The target was the dUMP-forming dCTP deaminase from Allisonella, possibly a single domain of it: MILSGREIERHLGHEISIEPFVKSRLNPNSYNLTLADELMIYDNHELDMKKENTGHLIKIPKDGYLLKPNTLYLGRTHEYTRTDCFVPMLEGRSSIGRLGLFIHVTAGFGDVGFNGYWTLEMFCVQPIRIYAGVEICQIYFHTVLGEADKYTHGKYQNNKGIQPSLLYKDFEKK

The starting binder was a 113-residue nanobody: DVQLQASGGGSVQAGGSLRLSCVASQNVSDLIYAGWYRQVPGSQRERVALIGRESILYAGSVEGRFTISRDNAKNSIYLQMNNLKPEDSAVYYCRAFDSKIYWGQGTQVTVSS

Predicted starting complex, target first:
Amino acid sequence: MILSGREIERHLGHEISIEPFVKSRLNPNSYNLTLADELMIYDNHELDMKKENTGHLIKIPKDGYLLKPNTLYLGRTHEYTRTDCFVPMLEGRSSIGRLGLFIHVTAGFGDVGFNGYWTLEMFCVQPIRIYAGVEICQIYFHTVLGEADKYTHGKYQNNKGIQPSLLYKDFEKK
Amino acid sequence: DVQLQASGGGSVQAGGSLRLSCVASQNVSDLIYAGWYRQVPGSQRERVALIGRESILYAGSVEGRFTISRDNAKNSIYLQMNNLKPEDSAVYYCRAFDSKIYWGQGTQVTVSS
Repeated sequence: MILSGREIERHLGHEISIEPFVKSRLNPNSYNLTLADELMIYDNHELDMKKENTGHLIKIPKDGYLLKPNTLYLGRTHEYTRTDCFVPMLEGRSSIGRLGLFIHVTAGFGDVGFNGYWTLEMFCVQPIRIYAGVEICQIYFHTVLGEADKYTHGKYQNNKGIQPSLLYKDFEKK
Repeated sequence: DVQLQASGGGSVQAGGSLRLSCVASQNVSDLIYAGWYRQVPGSQRERVALIGRESILYAGSVEGRFTISRDNAKNSIYLQMNNLKPEDSAVYYCRAFDSKIYWGQGTQVTVSS
């Protein structure tokens, strides 16, 4: 089952945390999350799955930032979210996609117990000016049938900012 | 670990006021959020008010009557409770969150009609 917007609000400070919370961002079955004022670009154009790929931060000015095509931008939600007993899900918004700005939310299906800021993978098909504070995606919560293991030790847990890929850690099993 | 010390409870007549205080062992400016909860025997703890870095949330039953605030210099979180009603009688707990949940001990509020 999906929590209604009223149920999301009722669970705030209990099984759900959303900070900052603005009531007008509640939808009937979701909550709109906003774009923070920072982006990250990887320092090297060529990325390697087996290496830690470093990036640098860019501030989004009040009058907007012009995204260029053929460049991966990492953004983040402004909001911190947490859930103790629900599965958090992120979904894009069609109005954003119709401007040719494509937001991939890596964990469109989150685990119970995930907490942190969400990193957004952003790319555009043509130059587009973006603004901090735009309602860039939405979060909704599923109930879980049965007992669920919590996301307590995942590599992205307690994320506090834009987090570049940690895929290289999967290759360090040797 | 964050330790929380709640105080300020007591007995008042309906329509009265109380101010609850919660002193934290760590800087309250480092918390993601803090808040006040209340519990009557046999019930679950109810969220009363939350204060985050950028937002404040009140339960509908207390909105307009209660004010949550934070004093970073005193490492304290306050709940100003005005126009108290008998249904506000409960044990009040403060809570903090930075990546773990911390609870203070309760302080009793009793509102007589």

The site took in a target strand carrying Ser17 and Glu19, the loops on either side, and a neighboring strand carrying Tyr80 and Arg82. The binder's CDR2 ran alongside Glu19 and Pro20, while CDR1 met Ser17 and Tyr80, and CDR3 reached Gly13, Tyr80 and Arg82. Framework residues Tyr37 and Arg47 hydrogen-bonded to the target backbone, at Gly13 and at Glu9 and Leu12 respectively. Numbering runs sequentially along each chain and follows no antibody scheme.

All structures and binding outcomes here were computed, and none was measured. Each variant was compared with the reference, the best design up to that point.

The Gly52Asp variant was predicted to bind far less avidly than the reference. Gly52, in CDR2, had only grazed the target's Glu19, and with aspartate there the binder could not be placed reliably. A new carboxylate beside Glu19 may have been repelled, or there may simply have been no room for a side chain.

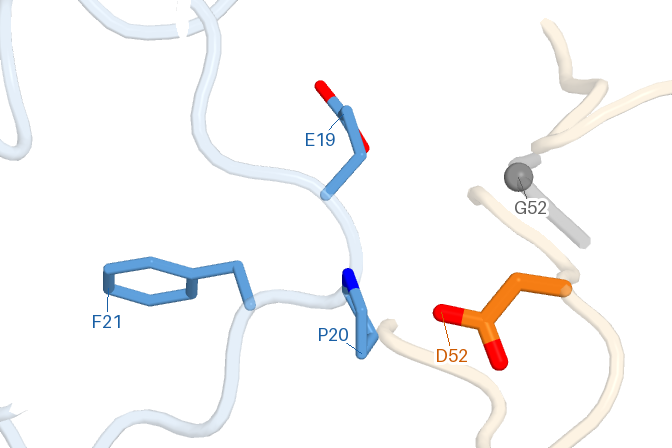
Gly52Asp is shown near the target's Glu19, Pro20 and Phe21, with the old residue gray, the new one orange and the target's residues blue. In every panel, a dashed line is a polar contact in that particular model; the description keeps to bonds found in a majority of the models.

Once Arg95Lys/Ile101Tyr was in the sequence, predicted affinity was higher. Both changes lay in CDR3. Lys95 kept the arginine's hydrogen bond to the target's Gly13 backbone without its close approach to the like-charged Arg82. Ile101 had rested against Arg82, whereas Tyr101 lay against Asp84 and hydrogen-bonded to the His14 backbone. Less repulsion and a new polar contact could each have helped, but their effects were not separated. This pair was carried forward.

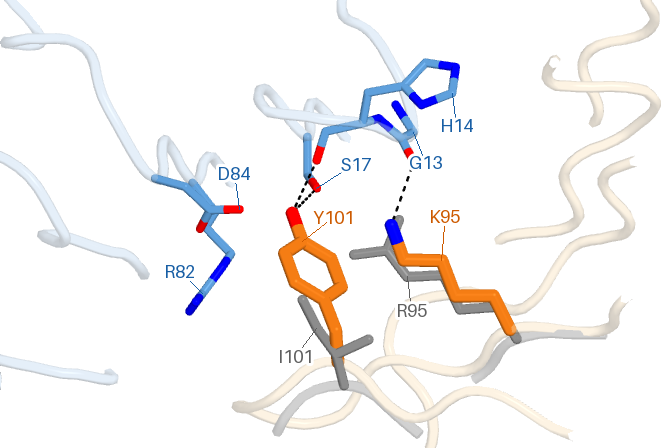
Arg95Lys/Ile101Tyr is shown with the target's Gly13, His14, Arg82 and Asp84.

For Ser55Arg/Lys95Ser, the prediction was a severe impairment. Ser55, in CDR2, had bonded to the target's Glu19 through both backbone and side chain, touched Pro20 and bonded to the Phe21 backbone. Arginine was probably too long for that niche, and serine at 95 may have been too short to reach Gly13. No dependable pose emerged, and either change could have been responsible.

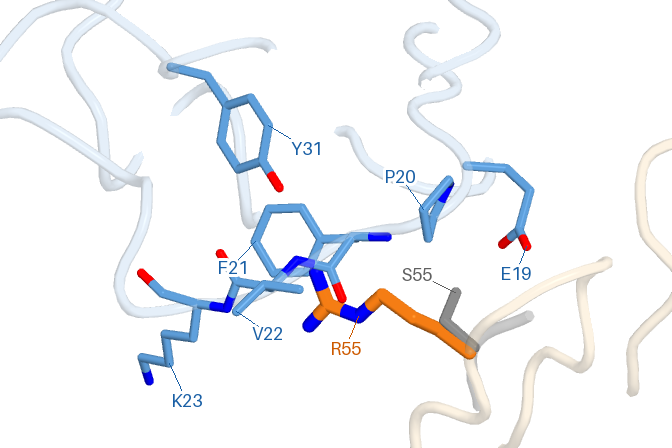
Ser55Arg, laid onto the earlier design's pose, is shown among the target's Glu19, Pro20, Phe21 and Lys23.

The Gly52Phe/Ser55Thr variant was expected to bind much more weakly than the reference. It put a ring where glycine had just brushed the target's Glu19, and added a methyl group beside the hydrogen-bonding hydroxyl at 55. The binder's position became uncertain. Crowding along CDR2 was a plausible cause, though threonine could not be judged apart from phenylalanine.

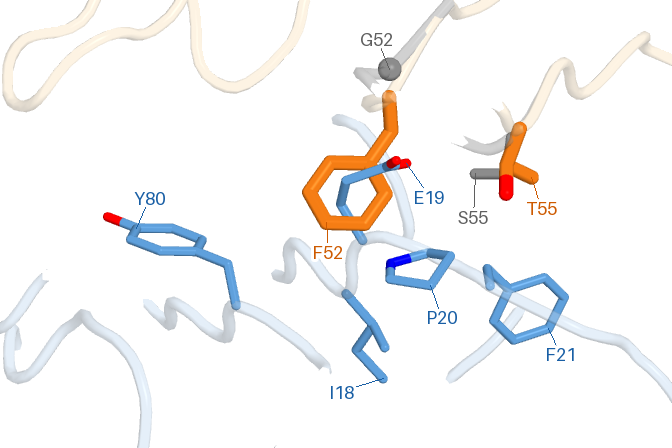
Gly52Phe/Ser55Thr, laid onto the earlier design's pose, is shown with the target's Ile18, Glu19, Pro20 and Phe21.

With Tyr33Arg in CDR1, computed affinity was lower. The tyrosine had lain against the target's Ser17 and hydrogen-bonded to it. Arginine instead bonded to the Ile18 backbone and formed a salt bridge with Glu19, while the binder's Tyr101 lost its packing against Asp84. Attractive as a salt bridge looks, this one apparently did not repay the loss of a fitted ring.

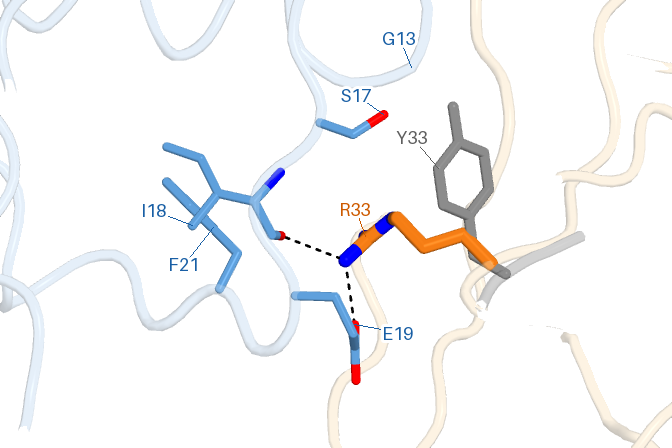
Tyr33Arg is shown beside the target's Ser17, Ile18 and Glu19.

Glu54Leu registered as a large predicted impairment. This CDR2 glutamate had bonded through its backbone to the target's Glu19, leaned on Pro20 and His78, and hydrogen-bonded to His78 with its side chain. Leucine offered a hydrophobic surface but no side-chain acceptor, which may explain why no trustworthy complex was found.

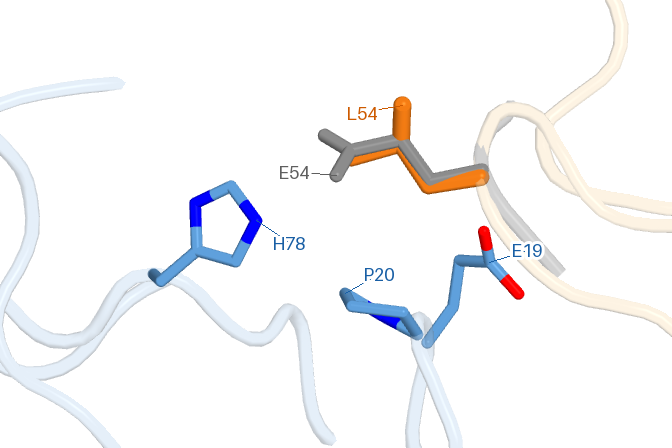
Glu54Leu is shown with the target's Glu19, Pro20 and His78.

The Ser55Phe variant was modelled as binding far less avidly than the reference, and it had no well-defined pose. Phenylalanine removed the hydroxyl that had bonded to the target's Glu19 and the Phe21 backbone, and it demanded much more space. Because this change came alone, it showed that position 55 was sensitive in its own right.

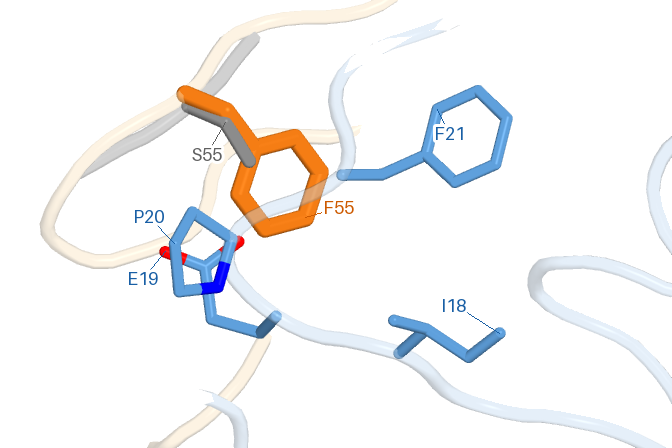
Ser55Phe, laid onto the earlier design's pose, is shown against the target's Glu19, Pro20 and Phe21.

Once Glu54Ser was introduced, predicted affinity fell steeply, and the binding arrangement could no longer be defined. Serine is polar, but it was probably too short to cover the target's Pro20 and reach His78. Taken with the leucine result, this suggested that position 54 needed both length and a hydrogen-bonding tip.

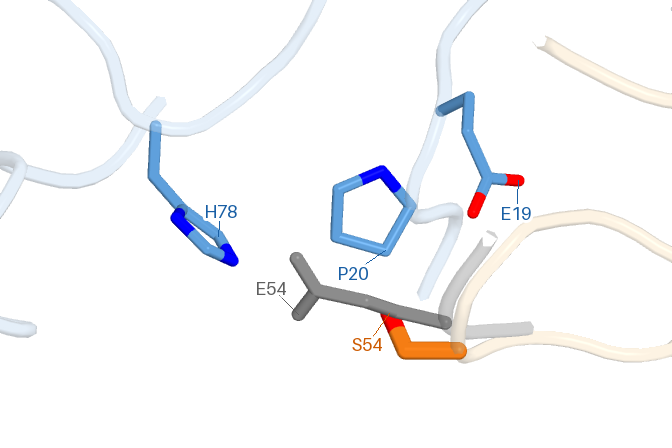
Glu54Ser is shown near the target's Glu19, Pro20 and His78.

Ser55Asp was scored as a probable major impairment, with no credible placement on the target. Aspartate is fairly small, but it cannot normally donate a side-chain hydrogen bond as serine does, and it would have brought negative charge up to the target's Glu19. Being polar was apparently not enough at this position.

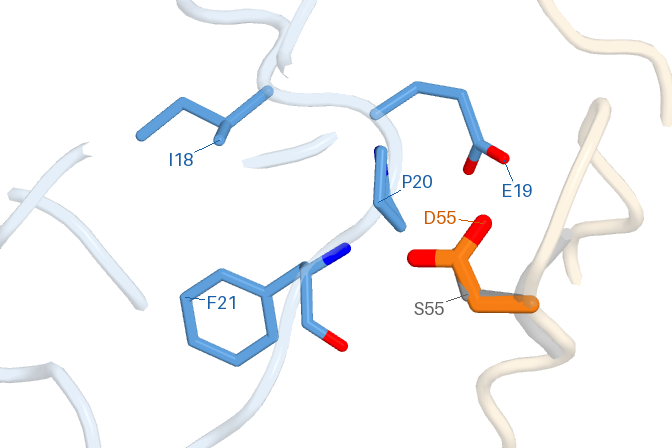
Ser55Asp, laid onto the earlier design's pose, is shown with the target's Ile18, Glu19, Pro20 and Phe21.

The Arg53Tyr variant was predicted to bind less avidly than the reference. In both designs, this CDR2 residue bonded to the target's Glu19 through its backbone, so the contacts did not explain the decline. Losing a positive charge near Glu19 was one possible reason.

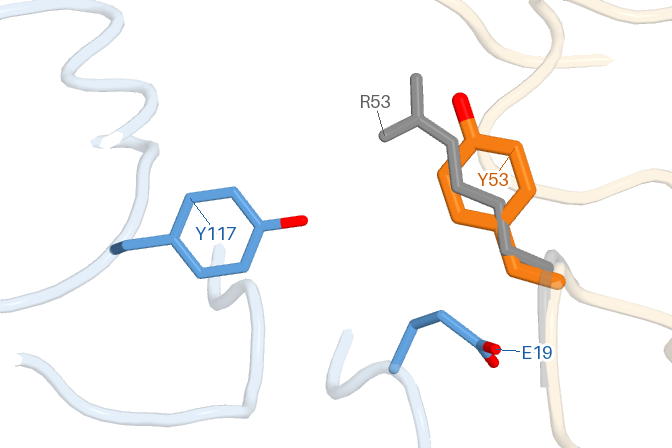
Arg53Tyr is shown with the target's Glu19 and Tyr117.

With Tyr101Lys in place, expected affinity was about unchanged. The tyrosine's bond to the target's His14 backbone and its packing against Asp84 gave way to salt bridges with Glu15 and Asp84. This looked like an even trade, suggesting that the spot could accept different kinds of polar partner. The reference kept its tyrosine.

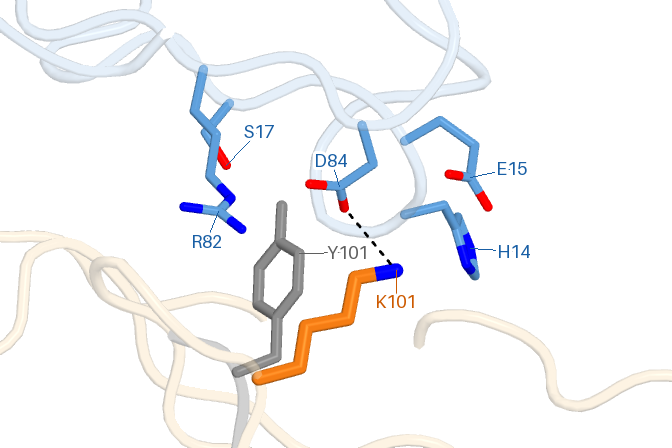
Tyr101Lys is shown among the target's His14, Glu15, Arg82 and Asp84.

For Ile32His/Leu57Met, the forecast was a heavy impairment. Ile32 in CDR1 had nestled against the target's Glu19 and Tyr80, and Leu57 in CDR2 against Leu12. The variant exchanged these branched hydrophobic side chains for a polar ring and a flexible chain, and it yielded no reliable complex. Packing may have suffered at either position or both.

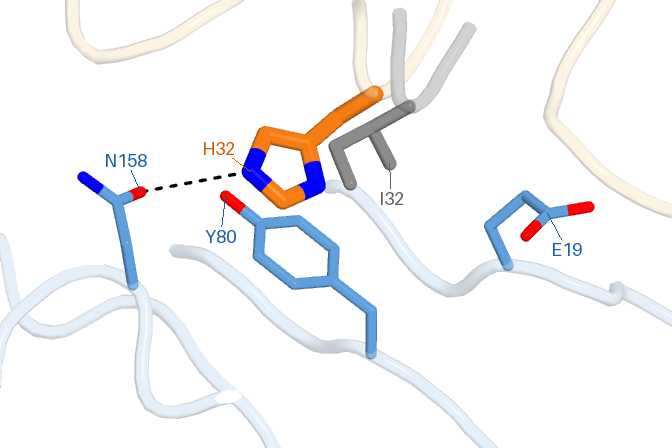
Ile32His is shown near the target's Glu19, Tyr80 and Asn158.

The Phe97Leu variant was predicted to bind more avidly than the reference. In CDR3, phenylalanine had contacted the target's Tyr80 and Arg82. Leucine retained only Arg82, and the binder's Leu50 also lost touch with Gly13. These losses did not account for the gain, although a smaller side chain may have let the loop settle more comfortably. Leu97 joined the reference.

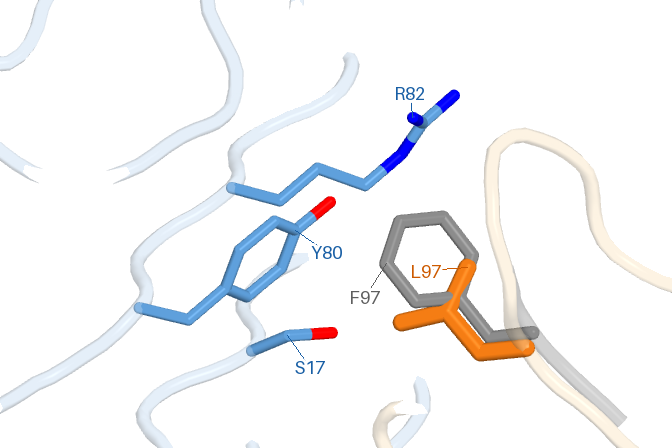
Phe97Leu is shown with the target's Ser17, Tyr80 and Arg82.

Once Ser55Val/Lys95Ile was in the sequence, computed affinity was far lower, and the pose was unresolved. Neither new side chain could form hydrogen bonds, whereas Ser55 had bonded to the target's Glu19 and Phe21, and Lys95 to Gly13. The result fitted the earlier sensitivity of position 55, but left the separate cost of Lys95Ile unknown.

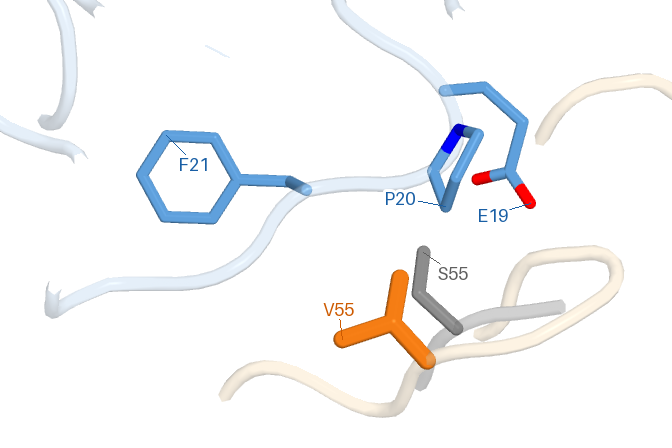
Ser55Val is shown beside the target's Glu19, Pro20 and Phe21.

Ser99Tyr came out as a probable improvement. The CDR3 serine had offered only a backbone hydrogen bond to the target's Arg82. Tyrosine preserved it and laid its ring against Tyr80, Asn158 and Lys160. Nearby in the binder, Leu97 gained contact with Tyr80, and Tyr101 gained a hydrogen bond to Arg82. The ring seemed to enlarge the interface and help seat the whole loop, and it was carried forward.

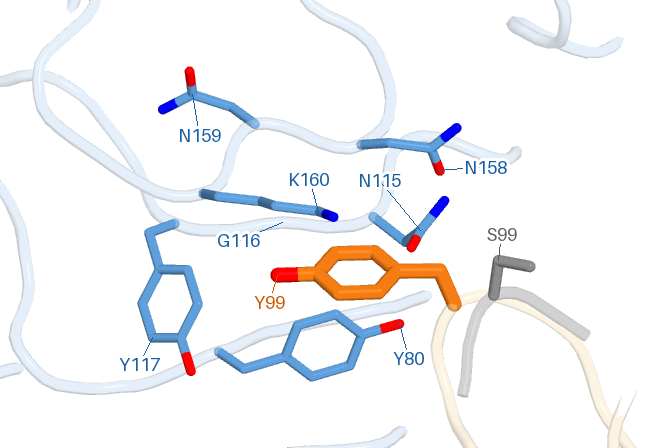
Ser99Tyr is shown with the target's Tyr80, Tyr117, Asn158, Asn159 and Lys160.

The Ile32Val variant was expected to bind less avidly than the reference. Valine still touched the target's Glu19 and Tyr80, but the binder's CDR3 contacts shifted. Leu97 moved from Tyr80 to Arg82, Tyr99 lost Tyr80, and Tyr101 lost its bond to Arg82. Isoleucine's extra carbon may therefore have supported the packing of the neighboring loop.

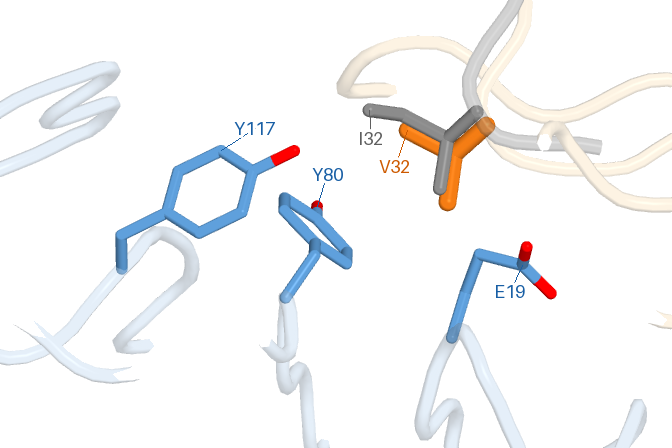
Ile32Val is shown with the target's Glu19, Tyr80 and Tyr117.

With Gly52Arg, predicted affinity dropped sharply, and no convincing pose remained. Arginine might have been expected to pair with the target's Glu19, which glycine had scarcely reached. Yet positive and negative side chains had now both fared badly here. That pointed to a lack of space, or to a backbone shape that favored glycine, more than to charge.

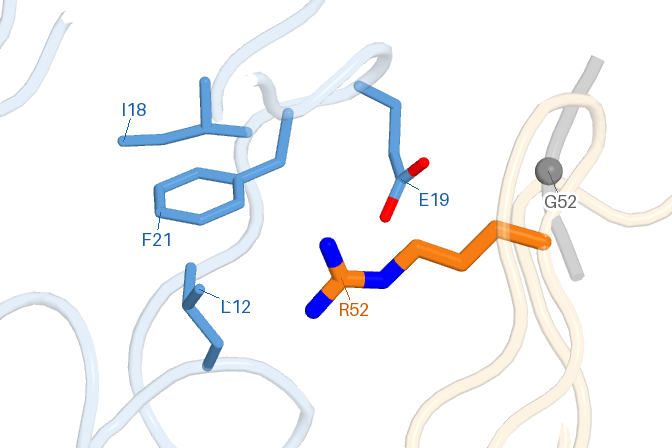
Gly52Arg is shown among the target's Leu12, Ile18, Glu19 and Phe21.

The best design overall carried Arg95Lys/Phe97Leu/Ser99Tyr/Ile101Tyr, all in CDR3. It was predicted to bind far better than the starting nanobody, with moderate confidence in the modelled interface.

Its sequence was: DVQLQASGGGSVQAGGSLRLSCVASQNVSDLIYAGWYRQVPGSQRERVALIGRESILYAGSVEGRFTISRDNAKNSIYLQMNNLKPEDSAVYYCKALDYKYYWGQGTQVTVSS

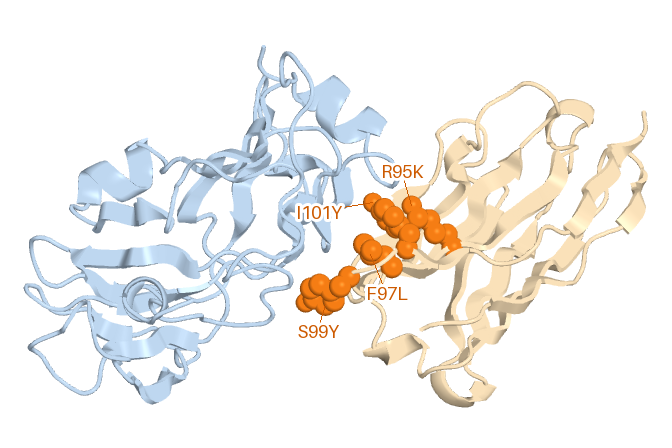
The whole final complex is shown with the target pale blue, the binder pale orange and the side chains that differ from the start as orange spheres.

For this target, the predictions favored an intact CDR2 running along Glu19, Pro20 and Phe21. That meant glycine at binder position 52, arginine over tyrosine at 53, a glutamate long enough to reach the target's His78 at 54, and serine's small hydroxyl at 55. In CDR1 they favored a full-sized isoleucine at 32 against Tyr80, and tyrosine at 33 against Ser17. The binder's Tyr37, Arg47 and Leu57 held the region around Leu12 and Gly13, although none was tested alone.

CDR3 offered the room for predicted gains. Leucine was preferred to phenylalanine at 97, and tyrosine at 99 reached the target's Tyr80, Asn158 and Lys160. Lysine at 95, bonded to Gly13, was favored together with tyrosine at 101, where lysine served about equally well near Asp84. The predictions argued against adding a side chain at 52, replacing Glu54 or Ser55, shortening Ile32, or giving up Tyr33 for a salt bridge.